Mutating a minibinder against an L,D-TPase domain protein

The target was an L,D-TPase catalytic domain-containing protein from Chloroflexota.

Target sequence: MGSQPASARQPRLAAADVDKATFTPTATPTPTYTPTPTATLTPTPTETATATLPPTPRPNVSFIYSEDPNELANEGRWIDVDISAQQVTAYEGADPVQTFTVSTGTLYHPTVLGQFRIYVKLRATNMAGPGYYLPGVPYTMYFYEGYSLHGTYWHDNFGTPMSHGCVNMRTSEAQWMFDFASVGTLVNVHP

Starting binder: QEEDVDNMTADEIIQLLIKLAFEYQEENGEPLDFDLDIDPDTTREEVKQKFKEFLKKKEADENKQ

The two are predicted to dock like this:
Amino acid sequence: MGSQPASARQPRLAAADVDKATFTPTATPTPTYTPTPTATLTPTPTETATATLPPTPRPNVSFIYSEDPNELANEGRWIDVDISAQQVTAYEGADPVQTFTVSTGTLYHPTVLGQFRIYVKLRATNMAGPGYYLPGVPYTMYFYEGYSLHGTYWHDNFGTPMSHGCVNMRTSEAQWMFDFASVGTLVNVHP
Amino acid sequence: QEEDVDNMTADEIIQLLIKLAFEYQEENGEPLDFDLDIDPDTTREEVKQKFKEFLKKKEADENKQ
């Protein structure tokens, strides 16, 4: 795994798999590489059984996802995130409009599964977390807590899970999605 | 609220807006329909103005109950 940051100008930039921003005290200037073997599956299985319903269903957050676009046809425009395929698809009803190859969370930092709604969009925003700082992340669409879809200028390994949970898109494709989606657009995330 | 942001950087105000937007959705069952329209060229004063507009929109929507 390359430790070289793509376009960031900071001398101690985080590794390429960064994207779930929180307020970070920028870690002391020690670059931290996660030496976890790259080809190893996470031994930590999902502890939640699929038979468990969400504690209280709310209209805009559900940890139960759809695997059939016809179930979401009445949503108008919505976004499907297929973790196993590393693809996002923009839908109008049950009809796919565009499909893009993306990079979702790693096995150790998985992208949250379920149905969510975009609650804020920013043409660009800074993202920070433990051991990383990414200025000006373009076309960010948050859909649950710190999870978002966004453009990516620091790597081009799309098709491989690399992030700390967010959906990394090529910047031009994130722009297209940003123009397609609105606050309230459903994001369905499934294996 | 508005007073709290006078001593915050643009980045801190933006993070607060993101947090409040998520909390609004959690509390009300739907996101606040608000266009933030922020990019790297947005000044701190513009971010403060967007924060004021967010709070106004939030209050207006809560009064429609």

Binding was never measured, and every structure and effect described here was computed by prediction.

The first candidate was E26->Q + D37->E. In the binder's first helix, E26 grazed target V61, while D37, in the following loop, formed a salt bridge with target R123. The predicted effect was neutral, so the starting design remained the incumbent, the best so far. Q26 still grazed V61, and E37 lost the bridge. Binder Q25 gained contacts with target Y119 and the R117 backbone, which may have offset that loss.

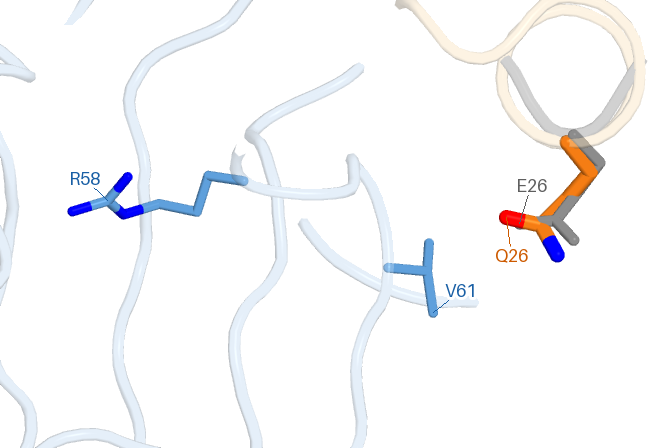
E26->Q near target R58 and V61, with the old side chain gray, the new one orange and target residues blue. Throughout, dashed lines are the polar contacts of just the one model drawn; a bond that most other predictions lack is treated as absent in the text.

Next came G29->A + P31->H, both in the loop. The G29 backbone had hydrogen-bonded to target N60, and P31 had rested against target Y119 and V183. The modelled interface deteriorated sharply. A29 only brushed N60, and H31 lay against target V183 and G184, without Y119. Glycine permits unusual backbone angles and proline restricts them, so either replacement could have disturbed the loop.

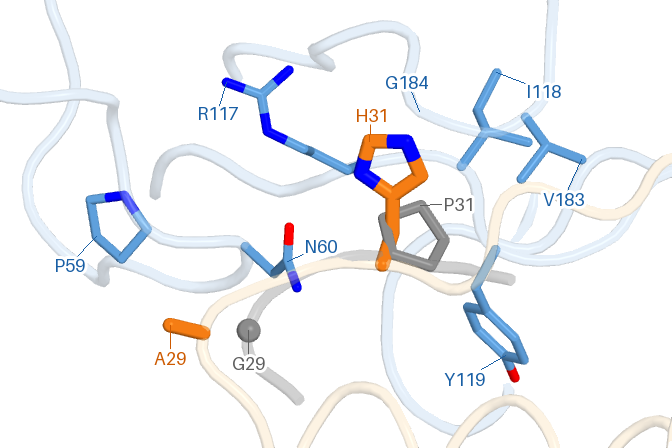
G29->A + P31->H, with target residues including N60, Y119, V183 and G184.

Q15->E + P40->D changed a first-helix glutamine that skimmed target F23, T125 and N126, and a loop proline that leaned on target A124. The predicted effect was positive, and this candidate became the incumbent. The binder shifted, leaving E15 without a steady partner and D40 lightly touching target A124 and G136. These contacts did not explain the gain, and neither mutation was tested alone.

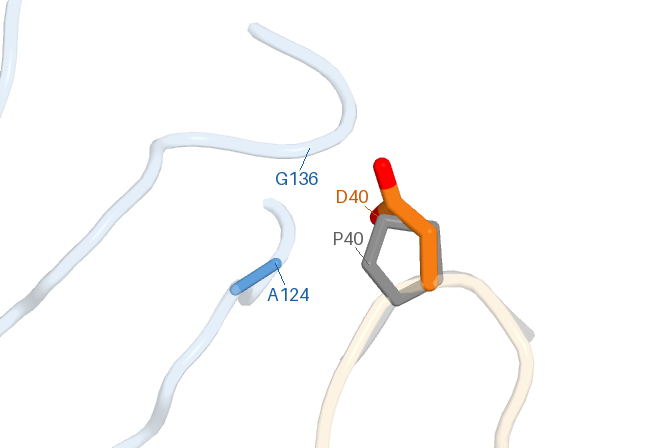
P40->D near target A124 and G136, with the old binder laid over the new pose.

F51->Y + K52->E altered two second-helix residues with no lasting target contact. The modelled interface was about as good as before, and the incumbent stayed. Although the pose shifted, neither new residue engaged the target, which probably explained the tolerance.

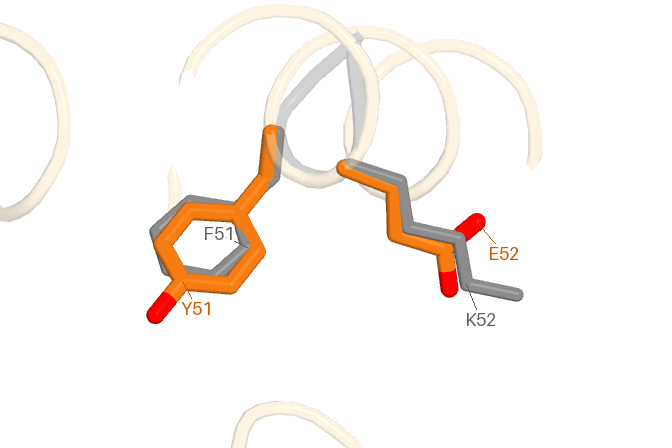
F51->Y + K52->E, with the old binder overlaid on the new pose and no target residue close enough to draw.

In F22->A + I38->M, the first-helix phenylalanine had packed against target Y119, Y144 and E145. The loop isoleucine had touched target L122 and made backbone-to-backbone hydrogen bonds with R123 and A124. The predicted effect was strongly negative. M38 preserved its predecessor's contacts, but A22 reached only Y119, and binder I18 lost target V120 as the pose moved. Removing the large ring was the likelier cause, though methionine may have contributed.

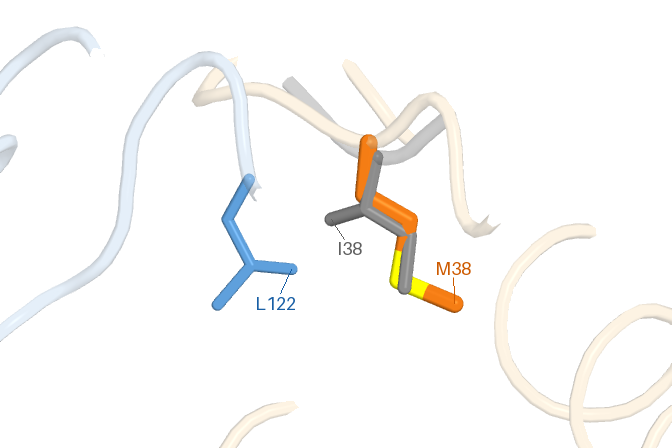
I38->M beside target L122, with the old binder superimposed on the new pose.

D39->S + E59->Y replaced a loop aspartate lying against target R123 and a second-helix glutamate with no steady target partner. The modelled interface deteriorated. In a shifted pose, S39 still met R123, and Y59 stayed unengaged. Losing a negative charge beside arginine might have mattered, but the contacts offered no clear explanation.

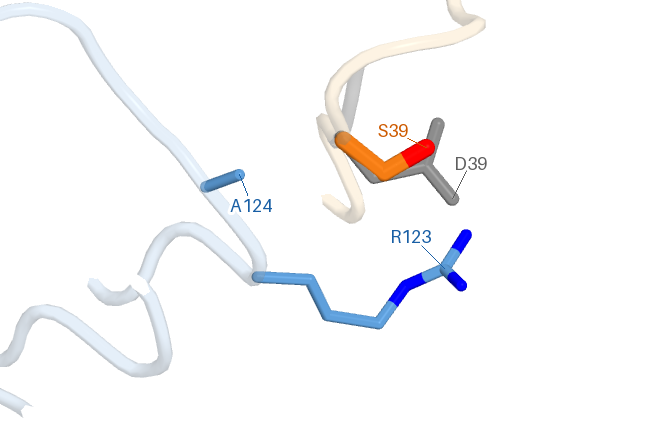
D39->S near target R123 and A124, with the old binder laid over the new pose.

D4->M + F22->H paired a position outside the interface with the ring that met target Y119, Y144 and E145. The predicted effect was negligible, and neither mutation was kept. M4 made no steady contact, while H22 held Y119 and E145 but not Y144. The pose shifted, with binder Q25 gaining target R117 and Y119 and binder D11 losing its packing against target N126. Compared with alanine, histidine suggested that a smaller ring could do much of phenylalanine's job.

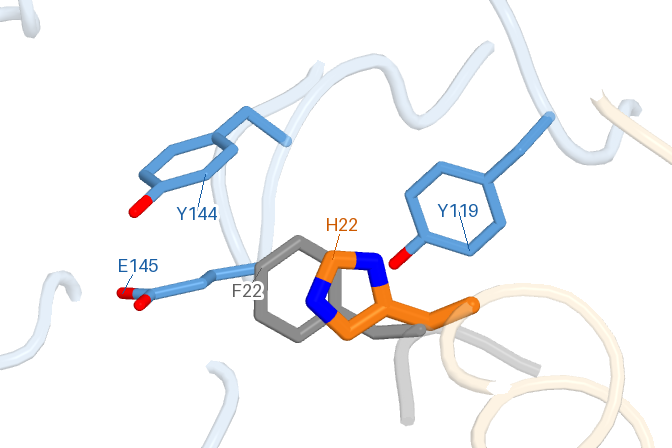
F22->H among target Y119, Y144 and E145.

E26->Q + D39->G revisited the glutamate that grazed target V61 and the aspartate against target R123. The modelled interface improved, and both mutations joined the incumbent. Q26 packed against target P59, while G39 only skimmed R123 and A124. In the shifted pose, binder D41 formed a salt bridge with R123, and binder Q25 hydrogen-bonded to the target R117 backbone. Glycine may have let the loop present a different acid to the arginine. Q26 had appeared earlier in a neutral pair, but neither mutation's share was isolated.

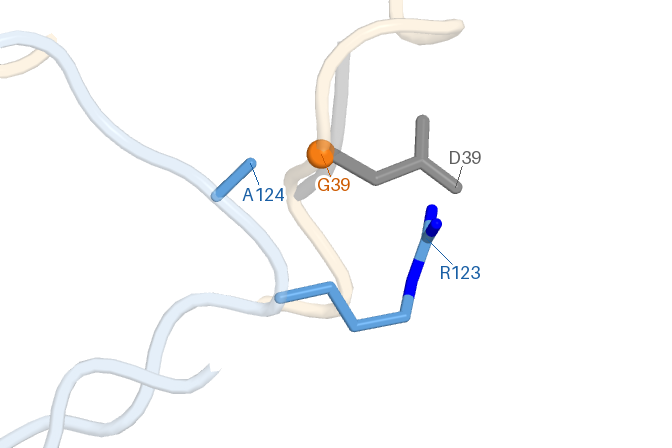
D39->G beside target R123 and A124, with the old binder overlaid on the new pose.

E12->Q + D35->E changed a first-helix residue and a loop residue, neither in steady contact with the target. The modelled interface held level, leaving the incumbent in place. Q12 remained unengaged, and the longer E35 hydrogen-bonded to the backbone of target V183. Binder I18 and L36 both lost target V120 as the pose moved, perhaps cancelling any benefit.

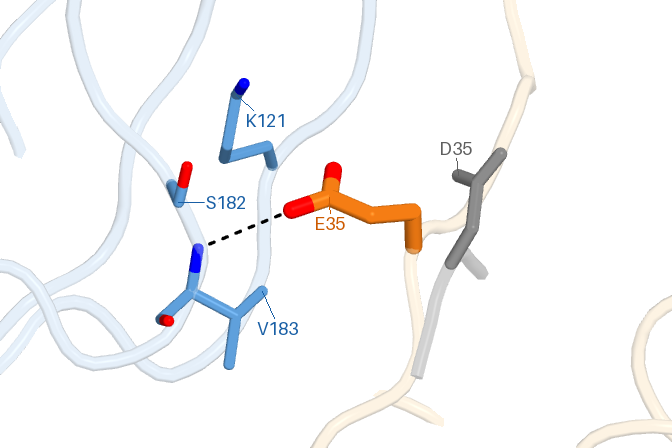
D35->E near target K121, S182 and V183.

G29->E + D37->F replaced the glycine bonded to target N60 and the aspartate that held target R123 through both a salt bridge and a backbone hydrogen bond. A large negative effect was predicted. Both backbone bonds survived, but F37 could only pack against R123, having no charge to pair with it. The lost bridge or strain from replacing glycine could have been responsible. The first candidate had shed that bridge without net harm, which cast some suspicion on position 29.

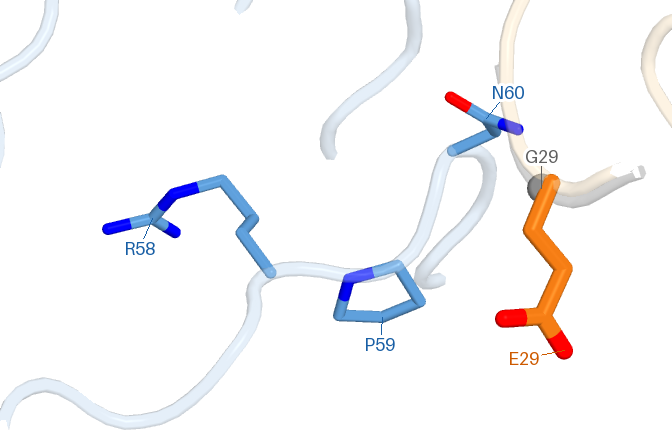
G29->E alongside target R58, P59 and N60.

In A10->V + G39->S, the first-helix alanine had no regular target partner, and the glycine lightly touched target R123 and A124. The predicted effect was negative. V10 stayed out of contact, S39 settled against R123, and binder D41 lost its salt bridge to that arginine. Serine had now appeared at 39 in two poorer candidates, possibly because it offered neither aspartate's charge nor glycine's flexibility.

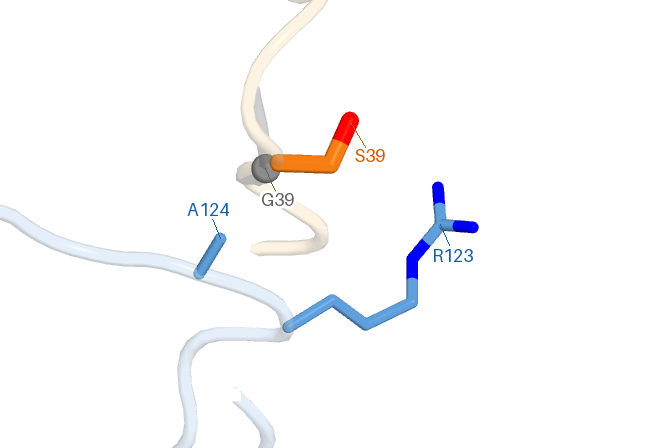
G39->S next to target R123 and A124.

E30->R + D41->E reversed a loop charge that brushed target N60 and lengthened the acid paired with target R123. Little changed in the quality of the modelled interface, and the incumbent stood. R30 still brushed N60, and E41 kept the bridge, suggesting that charge mattered more than length there. The binder shifted and lost contacts with target V120 and R117 at no evident cost.

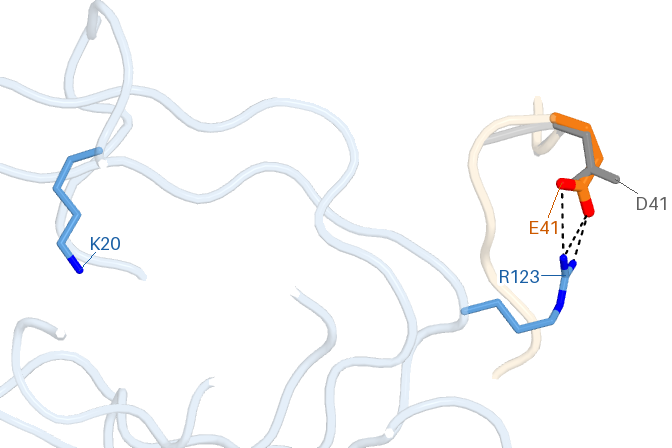
D41->E with target K20 and R123.

P31->K + L36->F changed two nonpolar loop residues, the proline against target Y119 and V183 and the leucine against target V120 and L122. The modelled interface deteriorated severely. K31 found no steady partner, F36 kept only V120, and binder A21 lost target Y119 in the shifted pose. A flexible, charged lysine probably suited this nonpolar patch poorly, and phenylalanine may have been the wrong shape for leucine's place.

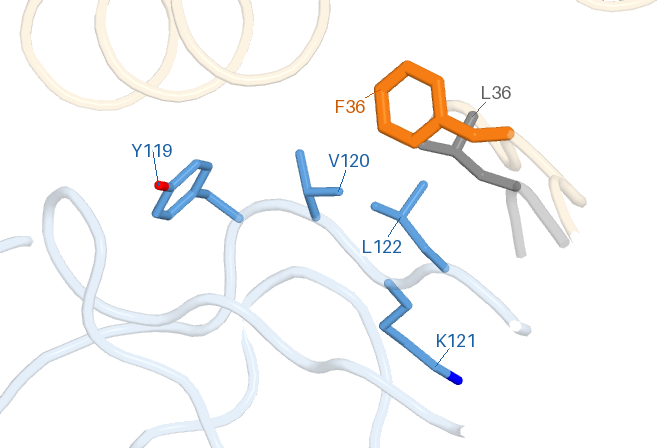
L36->F beside target Y119, V120, K121 and L122.

A10->E + P31->E put acids in place of the unengaged alanine and the proline on target Y119 and V183. The predicted effect was heavily negative. The binder adopted a different pose, with E10 bridging to target R123 and E31 against target Y133. Losing the proline's packing, adding a rival partner for R123, or both may have displaced it.

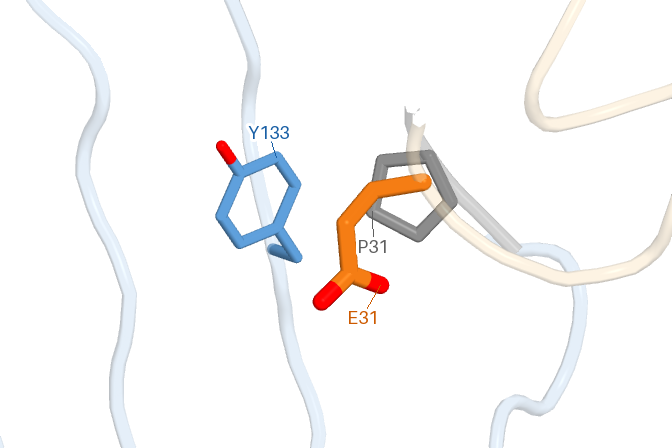
P31->E near target Y133, with the old binder superimposed on the new pose.

D40->A + D41->E altered one aspartate that skimmed target A124 and G136 and another that bridged to target R123. The predicted effect was neutral, and the pair was not adopted. A40 grazed A124 and E41 retained the bridge, while a shift parted binder I18 and L36 from target V120. The charge at 40 therefore seemed dispensable.

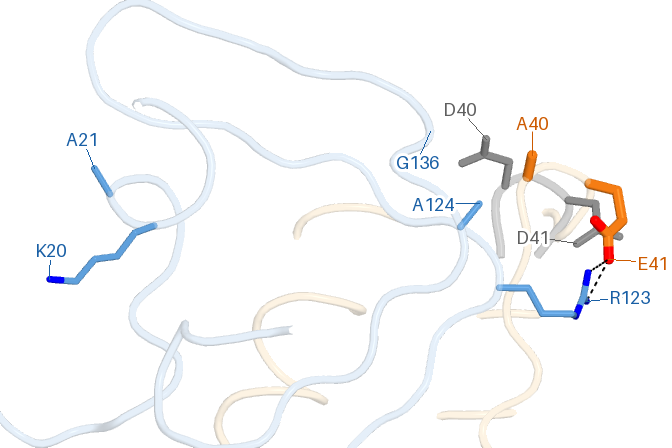
D40->A + D41->E with target K20, A21, R123, A124 and G136.

The best design overall carried Q15->E + E26->Q + D39->G + P40->D. Its modelled interface improved on the start and was predicted with confidence.

Final binder: QEEDVDNMTADEIIELLIKLAFEYQQENGEPLDFDLDIGDDTTREEVKQKFKEFLKKKEADENKQ

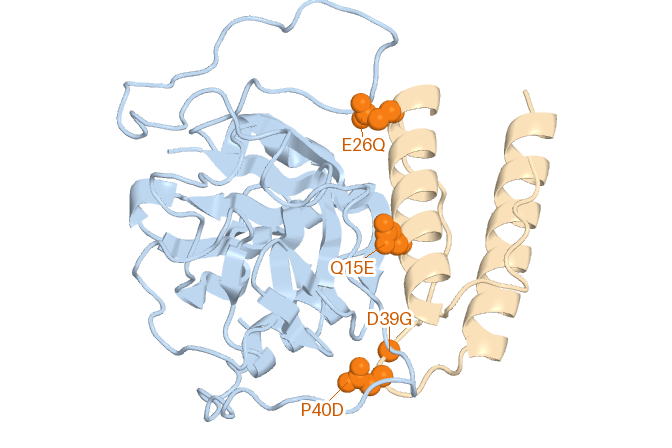
The final complex, with the target pale blue, the binder pale orange and side chains that differ from the start as orange spheres.

The predictions favored a binder that covered the target's strand residues Y119, V120 and L122 with nonpolar side chains. Binder I18, A21 and F22 supplied these from the first helix, and P31, L36 and I38 from the loop. Position 22 appeared to need a ring, either phenylalanine or histidine. Around this core, binder D11, Q25 and G29 hydrogen-bonded to target N126, R117 and N60, respectively, and binder Q26 met target P59. Binder D11, I18, A21 and Q25 were never mutated, so their importance rested on contacts alone.

At target R123, the predictions favored backbone hydrogen bonds from binder positions 37 and 38, aspartate at 37, a flexible glycine at 39 and either acid at 41. They argued against serine at 39, alanine at 22, aromatic residues at 36 or 37, and especially replacing G29 or P31, although each of these warnings came from paired mutations.